Client: The target is a MerR family DNA-binding transcriptional regulator from Cytophagales.

Target sequence: MVKEDNDIEKKYYSIGEVAQIFDVAPSLIRFWESHFEVIKPRKTKNGTRQYTKEDIDNLNTIYFLVKKKGYTLQGAKEVLQKKQQIADNTVQIINTLEKVKAFLEELKSKLK

Starting antibody Fv, with heavy (HC) and light (LC) chains each numbered sequentially: VH: EVQLVQSGAEVKKPGASVKVSCKASGYTSTDDIMYWVRQAPGQGLEWIGEIYLGPGKPNFNEKFKSRATLTVDTSTSTAYLELSSLRSEDTAVYYCARGDDMEYWGQGTLVTVSS VL: DIQMTQSPSSLSASVGDRVTITCKASQNIYSVLAWFQQKPGKAPKGLIYSASTLESGVPSRFSGSGSGTDFTLTISSLQPEDFATYYCQQLFSKPLTFGQGTKVEIK

Backbone model:
């Protein structure tokens, strides 16, 4: 058993930590937060932002498109929307395949 | 209120080092960034670098990277800028600043480098 | 590095005048720009962030606009206490760079 089991799990990152990951100013992180709906950090009662791993993954996509590829904000939003649609479609496909699998297993169980 | 209080003015010789302190008071946050900016007499503002007040590492403007050291003492909420190998062109008021948009500034520390 | 160029370098205006200061970035910084006011002998003070959003406690006569490369700070009715030097700063890319400043003098 890992003796620091709860300590190995970092669920939240501060704006400063996120800014250091991307080597940008916190103001840019807040700018992206305000323009991209997928970035929704929680705020503590002291007003401190808590970014999740999912927020960081989405910020990484935004960073690449805006900083490296020079996309307009609208262009980057469209890319993120297509990425979300692909992920949603994949989940729907998996769910459909599970239903088909269950149906085939039921048929198999009725064969003698 | 957020207050940043810096150490007093310094006079140094070329080749020496200077260490400027900046103490934050009025609130405490270990998840914030302290910026360092300087202003030479009669000139504009120049970003030196920053340090994450938690366990992060400092980042520098390349111009200063070889000569600047940024540290923080979290127990006292005090950040430090050390600049080595001073030259006369390093004469400036040195500011610390906080906030996501650098909106809170210390009063400034005049460092004069003269032979 | 992103260069920030302010215009004009200085201006004189009367109390009550509308004052406009421009700031141009050498490349697209979207709206990731702040404006600062610095009075003689004092540290800079934040006025505006994200190009157009006023910092808390800043009088409503100050406003900011622009995106991309061209930005404007406007003082709708200049007051005696607005005598200062104004700086823009981009926070889009490191190194974080400032404009050279615009000195506003009251006639």

Consultant: All structures and outcomes here come from computation, and none from experiment.

Client: The first variant is HC D100E / LC K94A. HC D100 touches target P26, shares a backbone hydrogen bond with target S27 and forms a salt bridge with target R30. LC K94 pairs with target D23 and lies against target V24. How does it fare?

Consultant: It ranks far lower than the start, which remains the current lead. No reliable binding geometry emerges. Alanine cannot pair with target D23, which is a plausible cost, but this variant cannot separate the two edits.

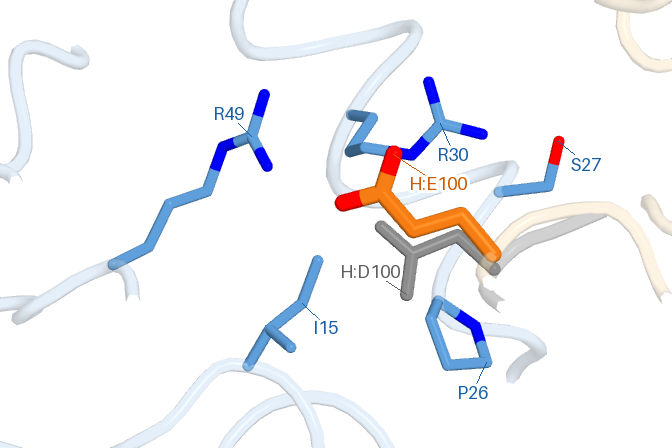
HC D100E laid onto the earlier pose, with the old side chain gray, the new one orange, and target I15, P26, S27, R30 and R49 blue. Each close-up shows one of several predicted models, with close polar atoms joined by dashes; some don't hold up in repeat predictions, and the text doesn't count them.

Client: What about HC D101A / LC S31N? HC D101 makes a hydrogen bond to target S27 and a salt bridge with target R30, while LC S31 rests against target F31.

Consultant: Computed binding goes down sharply, and the antibody cannot be placed with confidence. I suspect the loss of a negative charge beside target R30, though the asparagine may contribute.

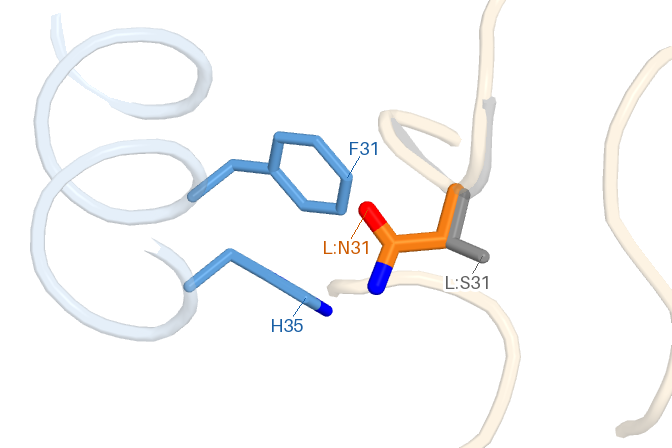
LC S31N laid onto the earlier pose, with target F31 and H35.

Client: Next is HC I33S / LC S31I. The original residues contact target P26 and F31, respectively.

Consultant: This is a poorer predicted binder, with an uncertain placement. Serine would offer the target's proline ring much less nonpolar surface than isoleucine does, but the added bulk at LC 31 could also matter.

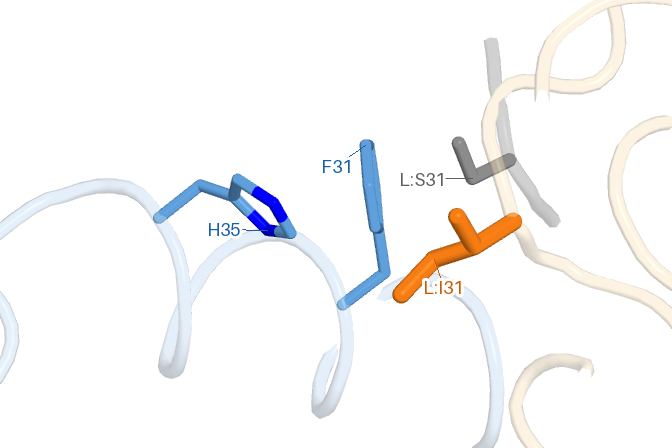
LC S31I with target F31 and H35.

Client: And LC F92L / LC S93T? LC F92 sits against target L28, V66 and K67, with a backbone hydrogen bond to that lysine. LC S93 also hydrogen-bonds to it.

Consultant: Predicted affinity is far lower. There is no dependable structure to inspect. Replacing the aromatic ring may thin the packing, and the branched threonine may fit the loop differently.

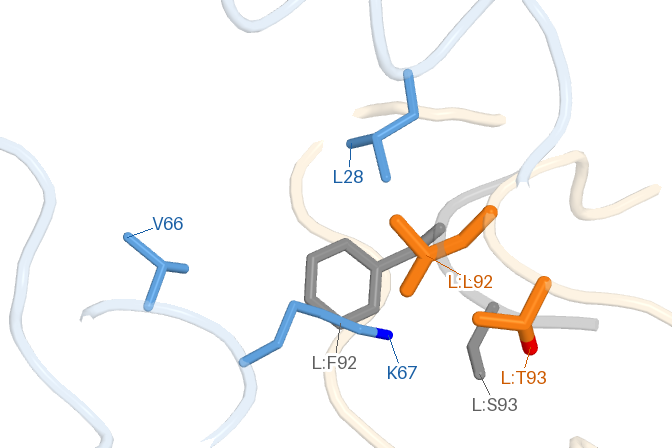
LC F92L / LC S93T with target L28, V66 and K67.

Client: LC S31V / LC V32A changes neighbors in the first light-chain loop. Both original residues touch target F31, and LC V32 also reaches target S27 and L28.

Consultant: The pair is far inferior by the score and yields no trustworthy pose. Alanine probably leaves a gap over this largely hydrophobic patch that a valine next door cannot fill, although neither edit is isolated.

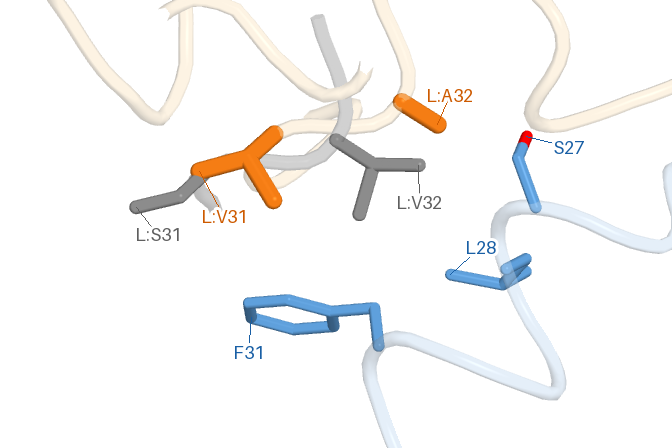
LC S31V / LC V32A with target S27, L28 and F31.

Client: What happens with HC D31H / LC S93D? HC D31 contacts target S14, and LC S93 has its hydrogen bond to target K67.

Consultant: Computed binding goes up, and this becomes the current lead with both edits. LC D93 forms a salt bridge with target K67. HC H31 has no consistent contact in this model, and LC F92 loses touch with target V66. Turning a neutral hydrogen bond into a charge pair is the likeliest benefit, but I cannot exclude a share for the histidine.

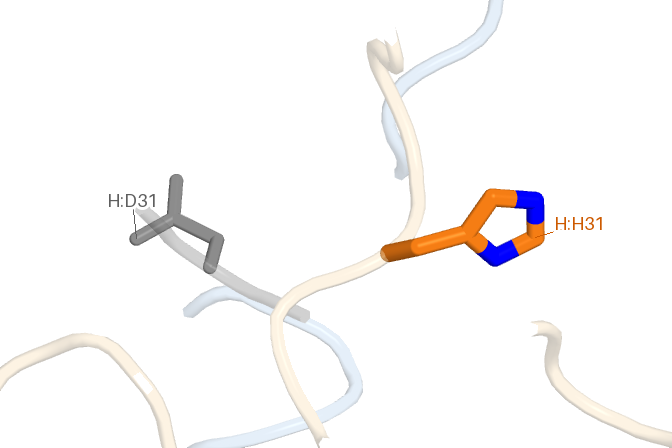
HC D31H, with the old binder laid onto the new pose and no target residue close enough to draw.

Client: On that lead comes HC D32S / LC L91F. HC D32 has no regular partner on the target, and LC L91 lies against target A25 and S27.

Consultant: It ranks about the same, so neither edit is kept. The phenylalanine meets the same residues, and the serine stays out of contact. HC H31 gains target E17, while HC I33 loses target G16 and LC L96 loses target A25. There seems to be room for a larger hydrophobic group at LC 91, without evident reward.

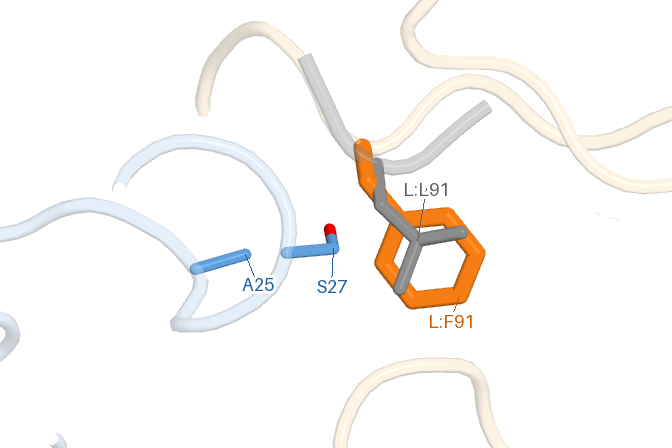
LC L91F with target A25 and S27.

Client: How about HC G54K alone? The glycine makes no stable contact with the target.

Consultant: Predicted affinity is essentially unchanged, and the current lead stays. The lysine only grazes target Q20, so it probably remains mostly in solvent.

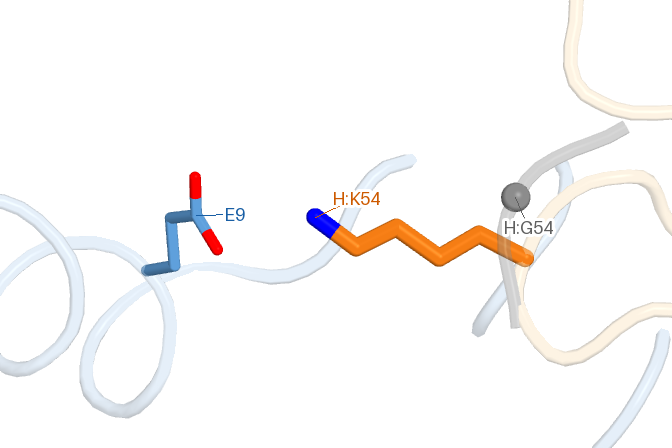
HC G54K with target E9.

Client: Then there is HC Y52L / LC S31K. In the current lead, HC Y52 covers target G16 and Q20, and LC S31 just brushes target F31.

Consultant: Computed binding holds about level, and the edits are not carried forward. The leucine contacts target G16, E17 and Q20, and the lysine lies against target F31. An aliphatic side chain can apparently cover this stretch of target helix too, unless the two edits offset each other.

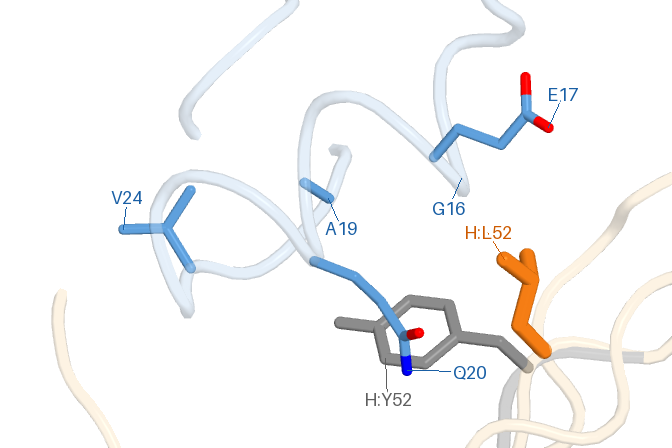
HC Y52L with target G16, E17, A19, Q20 and V24.

Client: What of LC Y49R / LC F92L? LC Y49, in the framework, is at the edge of contact with target R30. LC F92 touches target L28 and K67.

Consultant: That variant ranks lower. The arginine puts a positive charge near target R30, where repulsion is likely. The leucine keeps target L28 and the backbone hydrogen bond but no longer packs against target K67, and LC Y30 loses target V66. Either edit could account for the drop.

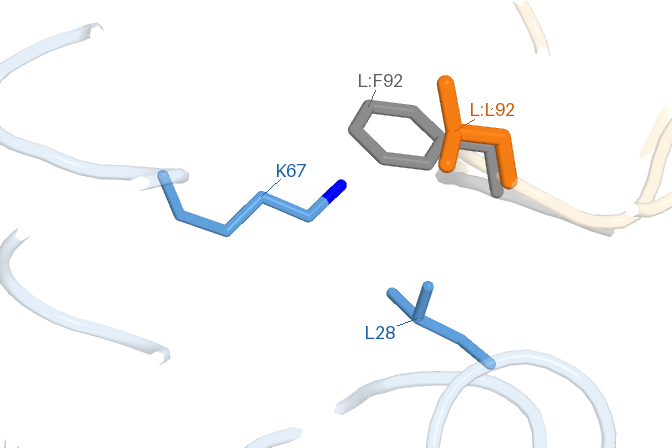
LC F92L with target L28 and K67.

Client: Next, HC D100S / LC K94N. HC D100 touches target P26 and pairs with target R30, while LC K94 touches target V24 and pairs with target D23.

Consultant: It is a much poorer predicted binder, and the complex has no well-defined arrangement. Both replacements are neutral, so the likely cause is the loss of charge pairing with target R30 and D23.

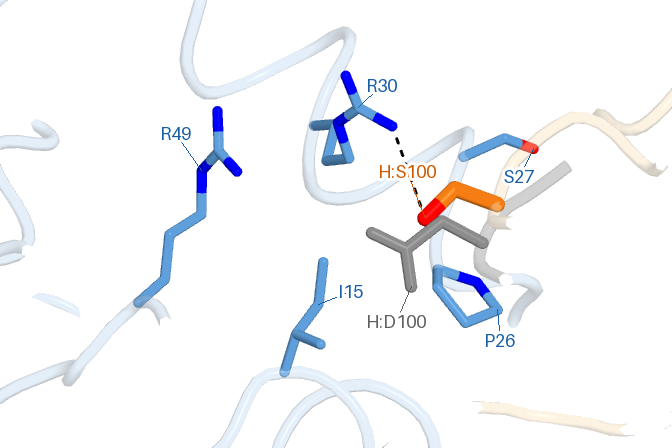
HC D100S with target I15, P26, S27, R30 and R49.

Client: And HC S29Y / LC K94L? HC S29 has no lasting target contact, and LC K94 again starts against target D23 and V24.

Consultant: Predicted affinity is lower. The tyrosine finds no partner. The leucine still touches target D23 and V24 but cannot form the salt bridge, which suggests that LC 94 needs its charge as well as its bulk.

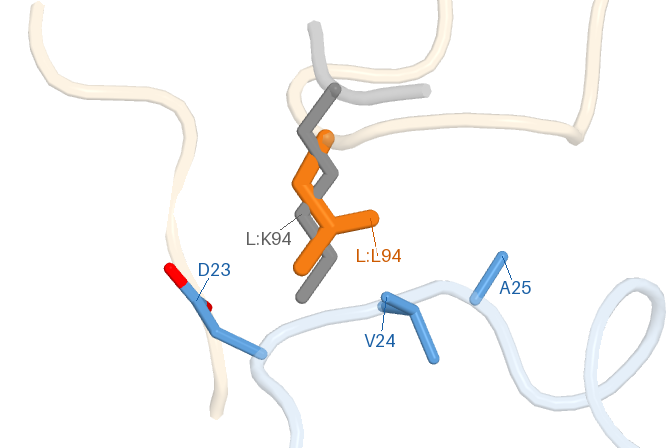
LC K94L with target D23, V24 and A25.

Client: HC Y52I / HC G56Y alters the second heavy-chain loop. HC Y52 meets target G16 and Q20, and HC G56 has no steady partner.

Consultant: The score shows little difference, so the current lead stands. The isoleucine keeps those contacts, and the new tyrosine does not engage. Elsewhere, HC Y27 reaches target N46, HC D100 pairs with target R49, and LC S31 settles against target F31. The contacts do not explain why these additions bring no gain.

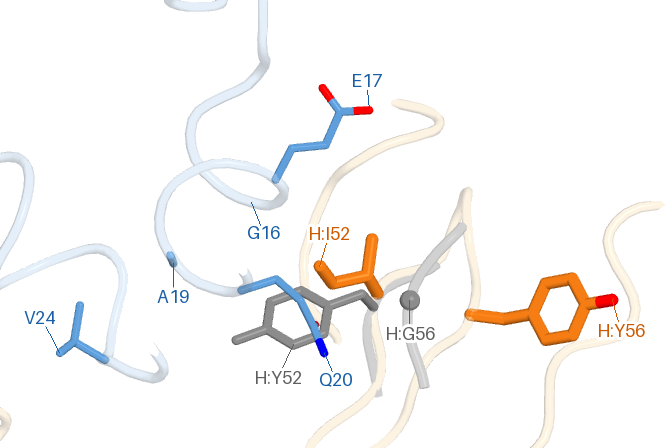
HC Y52I / HC G56Y with target G16, E17, A19, Q20 and V24.

Client: What does HC K57Y / LC F92L do? HC K57 skims target Q20, and LC F92 lies against target L28 and K67.

Consultant: Computed binding goes down. The tyrosine makes fuller contact with target Q20, but the leucine again gives up packing against target K67 while keeping the backbone bond. Every variant with LC F92L has ranked lower, which points to the aromatic ring, though that edit never appears alone.

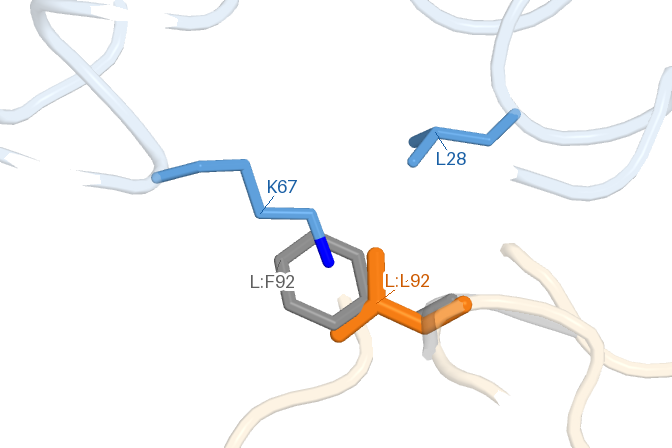
LC F92L beside target L28 and K67.

Client: Now LC L91D, a single edit of the leucine that contacts target A25 and S27.

Consultant: It ranks far lower, with no credible pose. Since phenylalanine appears acceptable here, the trouble is probably the burial of a charge that has no partner, together with the loss of hydrophobic cover for target A25.

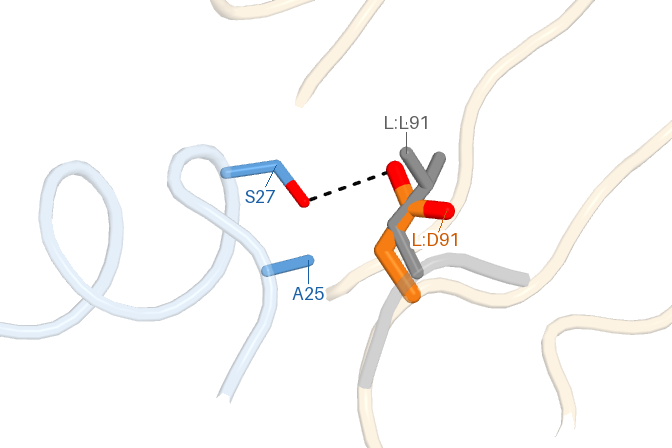
LC L91D with target A25 and S27.

Client: What about HC D100E by itself? The aspartate touches target P26 and forms a salt bridge with target R30.

Consultant: Predicted affinity is higher, and the edit joins the current lead. The glutamate keeps the salt bridge and target P26, and also reaches target I15. HC Y52 gains a hydrogen bond to the backbone of target Q20, while HC I33 loses target G16 and LC Y30 loses target V66. The extra methylene probably adds reach while preserving the charge. This suggests that the first variant suffered from LC K94A, although its background was different.

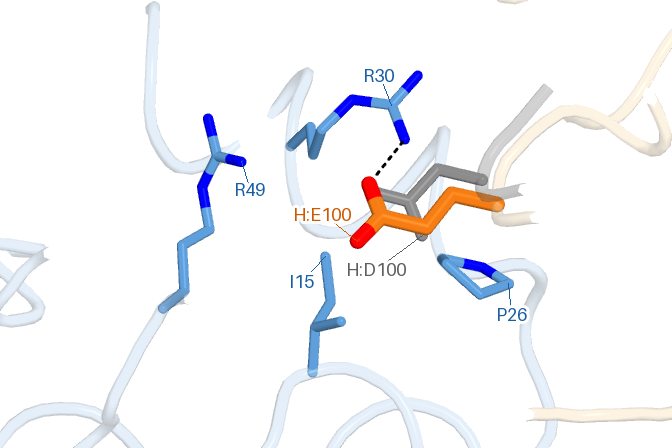
HC D100E with target I15, P26, R30 and R49.

Client: Next is HC P55S / LC F92Y. HC P55 has only marginal contact with target Q20. LC F92 has its packing with target L28 and K67 and its backbone bond to the latter.

Consultant: This one is superior by the score, and both edits enter the current lead. The serine hydrogen-bonds to target Q20, while HC Y52 loses its bond to that residue's backbone. The tyrosine retains the phenylalanine's contacts. A new polar contact alongside a preserved ring could explain the gain, but the credit cannot be divided.

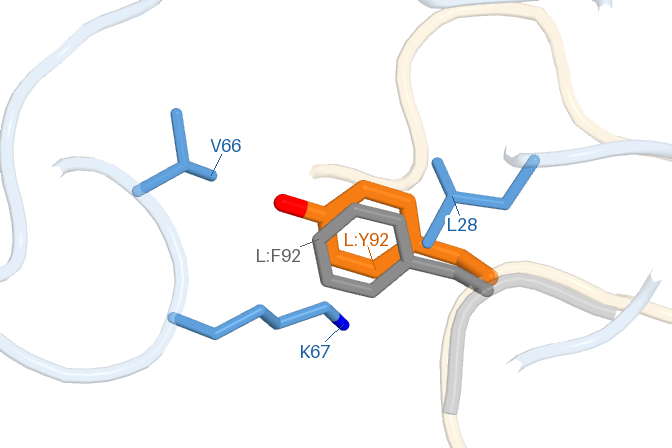
LC F92Y with target L28, V66 and K67.

Client: And HC G54K on this lead? The glycine still has no consistent target contact.

Consultant: Computed binding is about the same, and the edit is not kept. The lysine makes only glancing contact with target E17, probably too little for their opposite charges to matter.

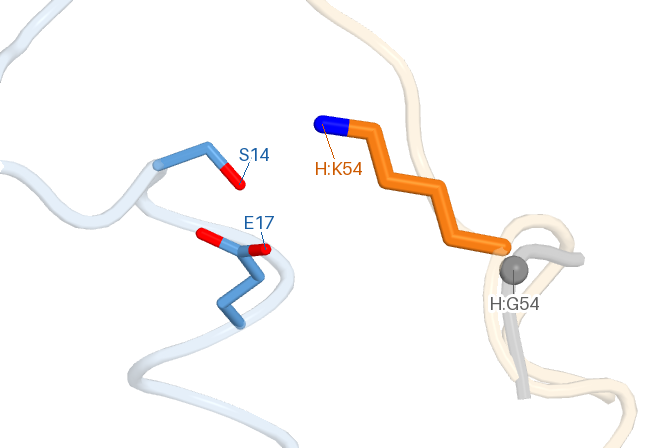
HC G54K with target S14 and E17.

Client: Which design is best overall?

Consultant: The current lead, carrying HC D31H / HC P55S / HC D100E / LC F92Y / LC S93D. It ranks far higher than the start, and its interface is predicted with confidence.

Final sequence: VH: EVQLVQSGAEVKKPGASVKVSCKASGYTSTHDIMYWVRQAPGQGLEWIGEIYLGSGKPNFNEKFKSRATLTVDTSTSTAYLELSSLRSEDTAVYYCARGEDMEYWGQGTLVTVSS VL: DIQMTQSPSSLSASVGDRVTITCKASQNIYSVLAWFQQKPGKAPKGLIYSASTLESGVPSRFSGSGSGTDFTLTISSLQPEDFATYYCQQLYDKPLTFGQGTKVEIK

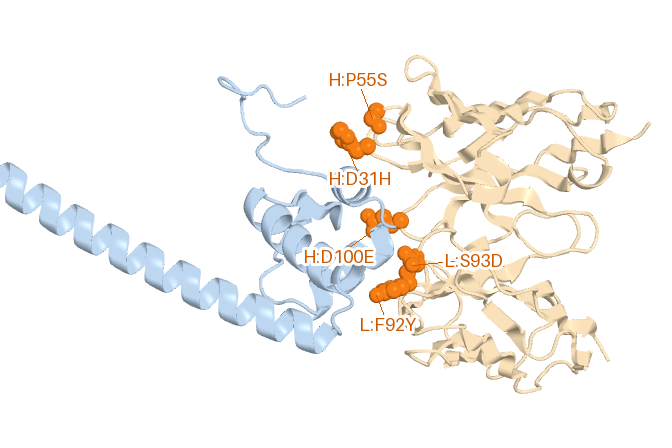
The whole final complex, with the target pale blue, the binder pale orange, and side chains that differ from the start as orange spheres.

Client: So what does this target want from a binder?

Consultant: The predictions favor complementary charges around a hydrophobic patch. Acidic HC E100 and HC D101 meet target R30, with glutamate preferred over aspartate at HC 100. Acidic LC D93 meets target K67, and basic LC K94 meets target D23.

For packing, they favor an aromatic ring at LC 92 against target L28 and K67, and a hydrophobic residue at LC 91 over target A25. LC V32 against target L28 and F31, and HC I33 against target P26, also look worth keeping, though the evidence comes from paired edits. LC Y30 covers target F31 and L73 but is never varied.

Polar groups complete the final model, with hydrogen bonds from HC H31 to target E17 and from HC S55 to target Q20. HC 52, 54 and 56 seem tolerant of the replacements tried, with little to gain. The predictions argue against neutralizing the salt bridges, shrinking the hydrophobic contacts at LC 32, LC 92 or HC 33, placing an acid at LC 91 and, more tentatively, bringing a positive charge near target R30.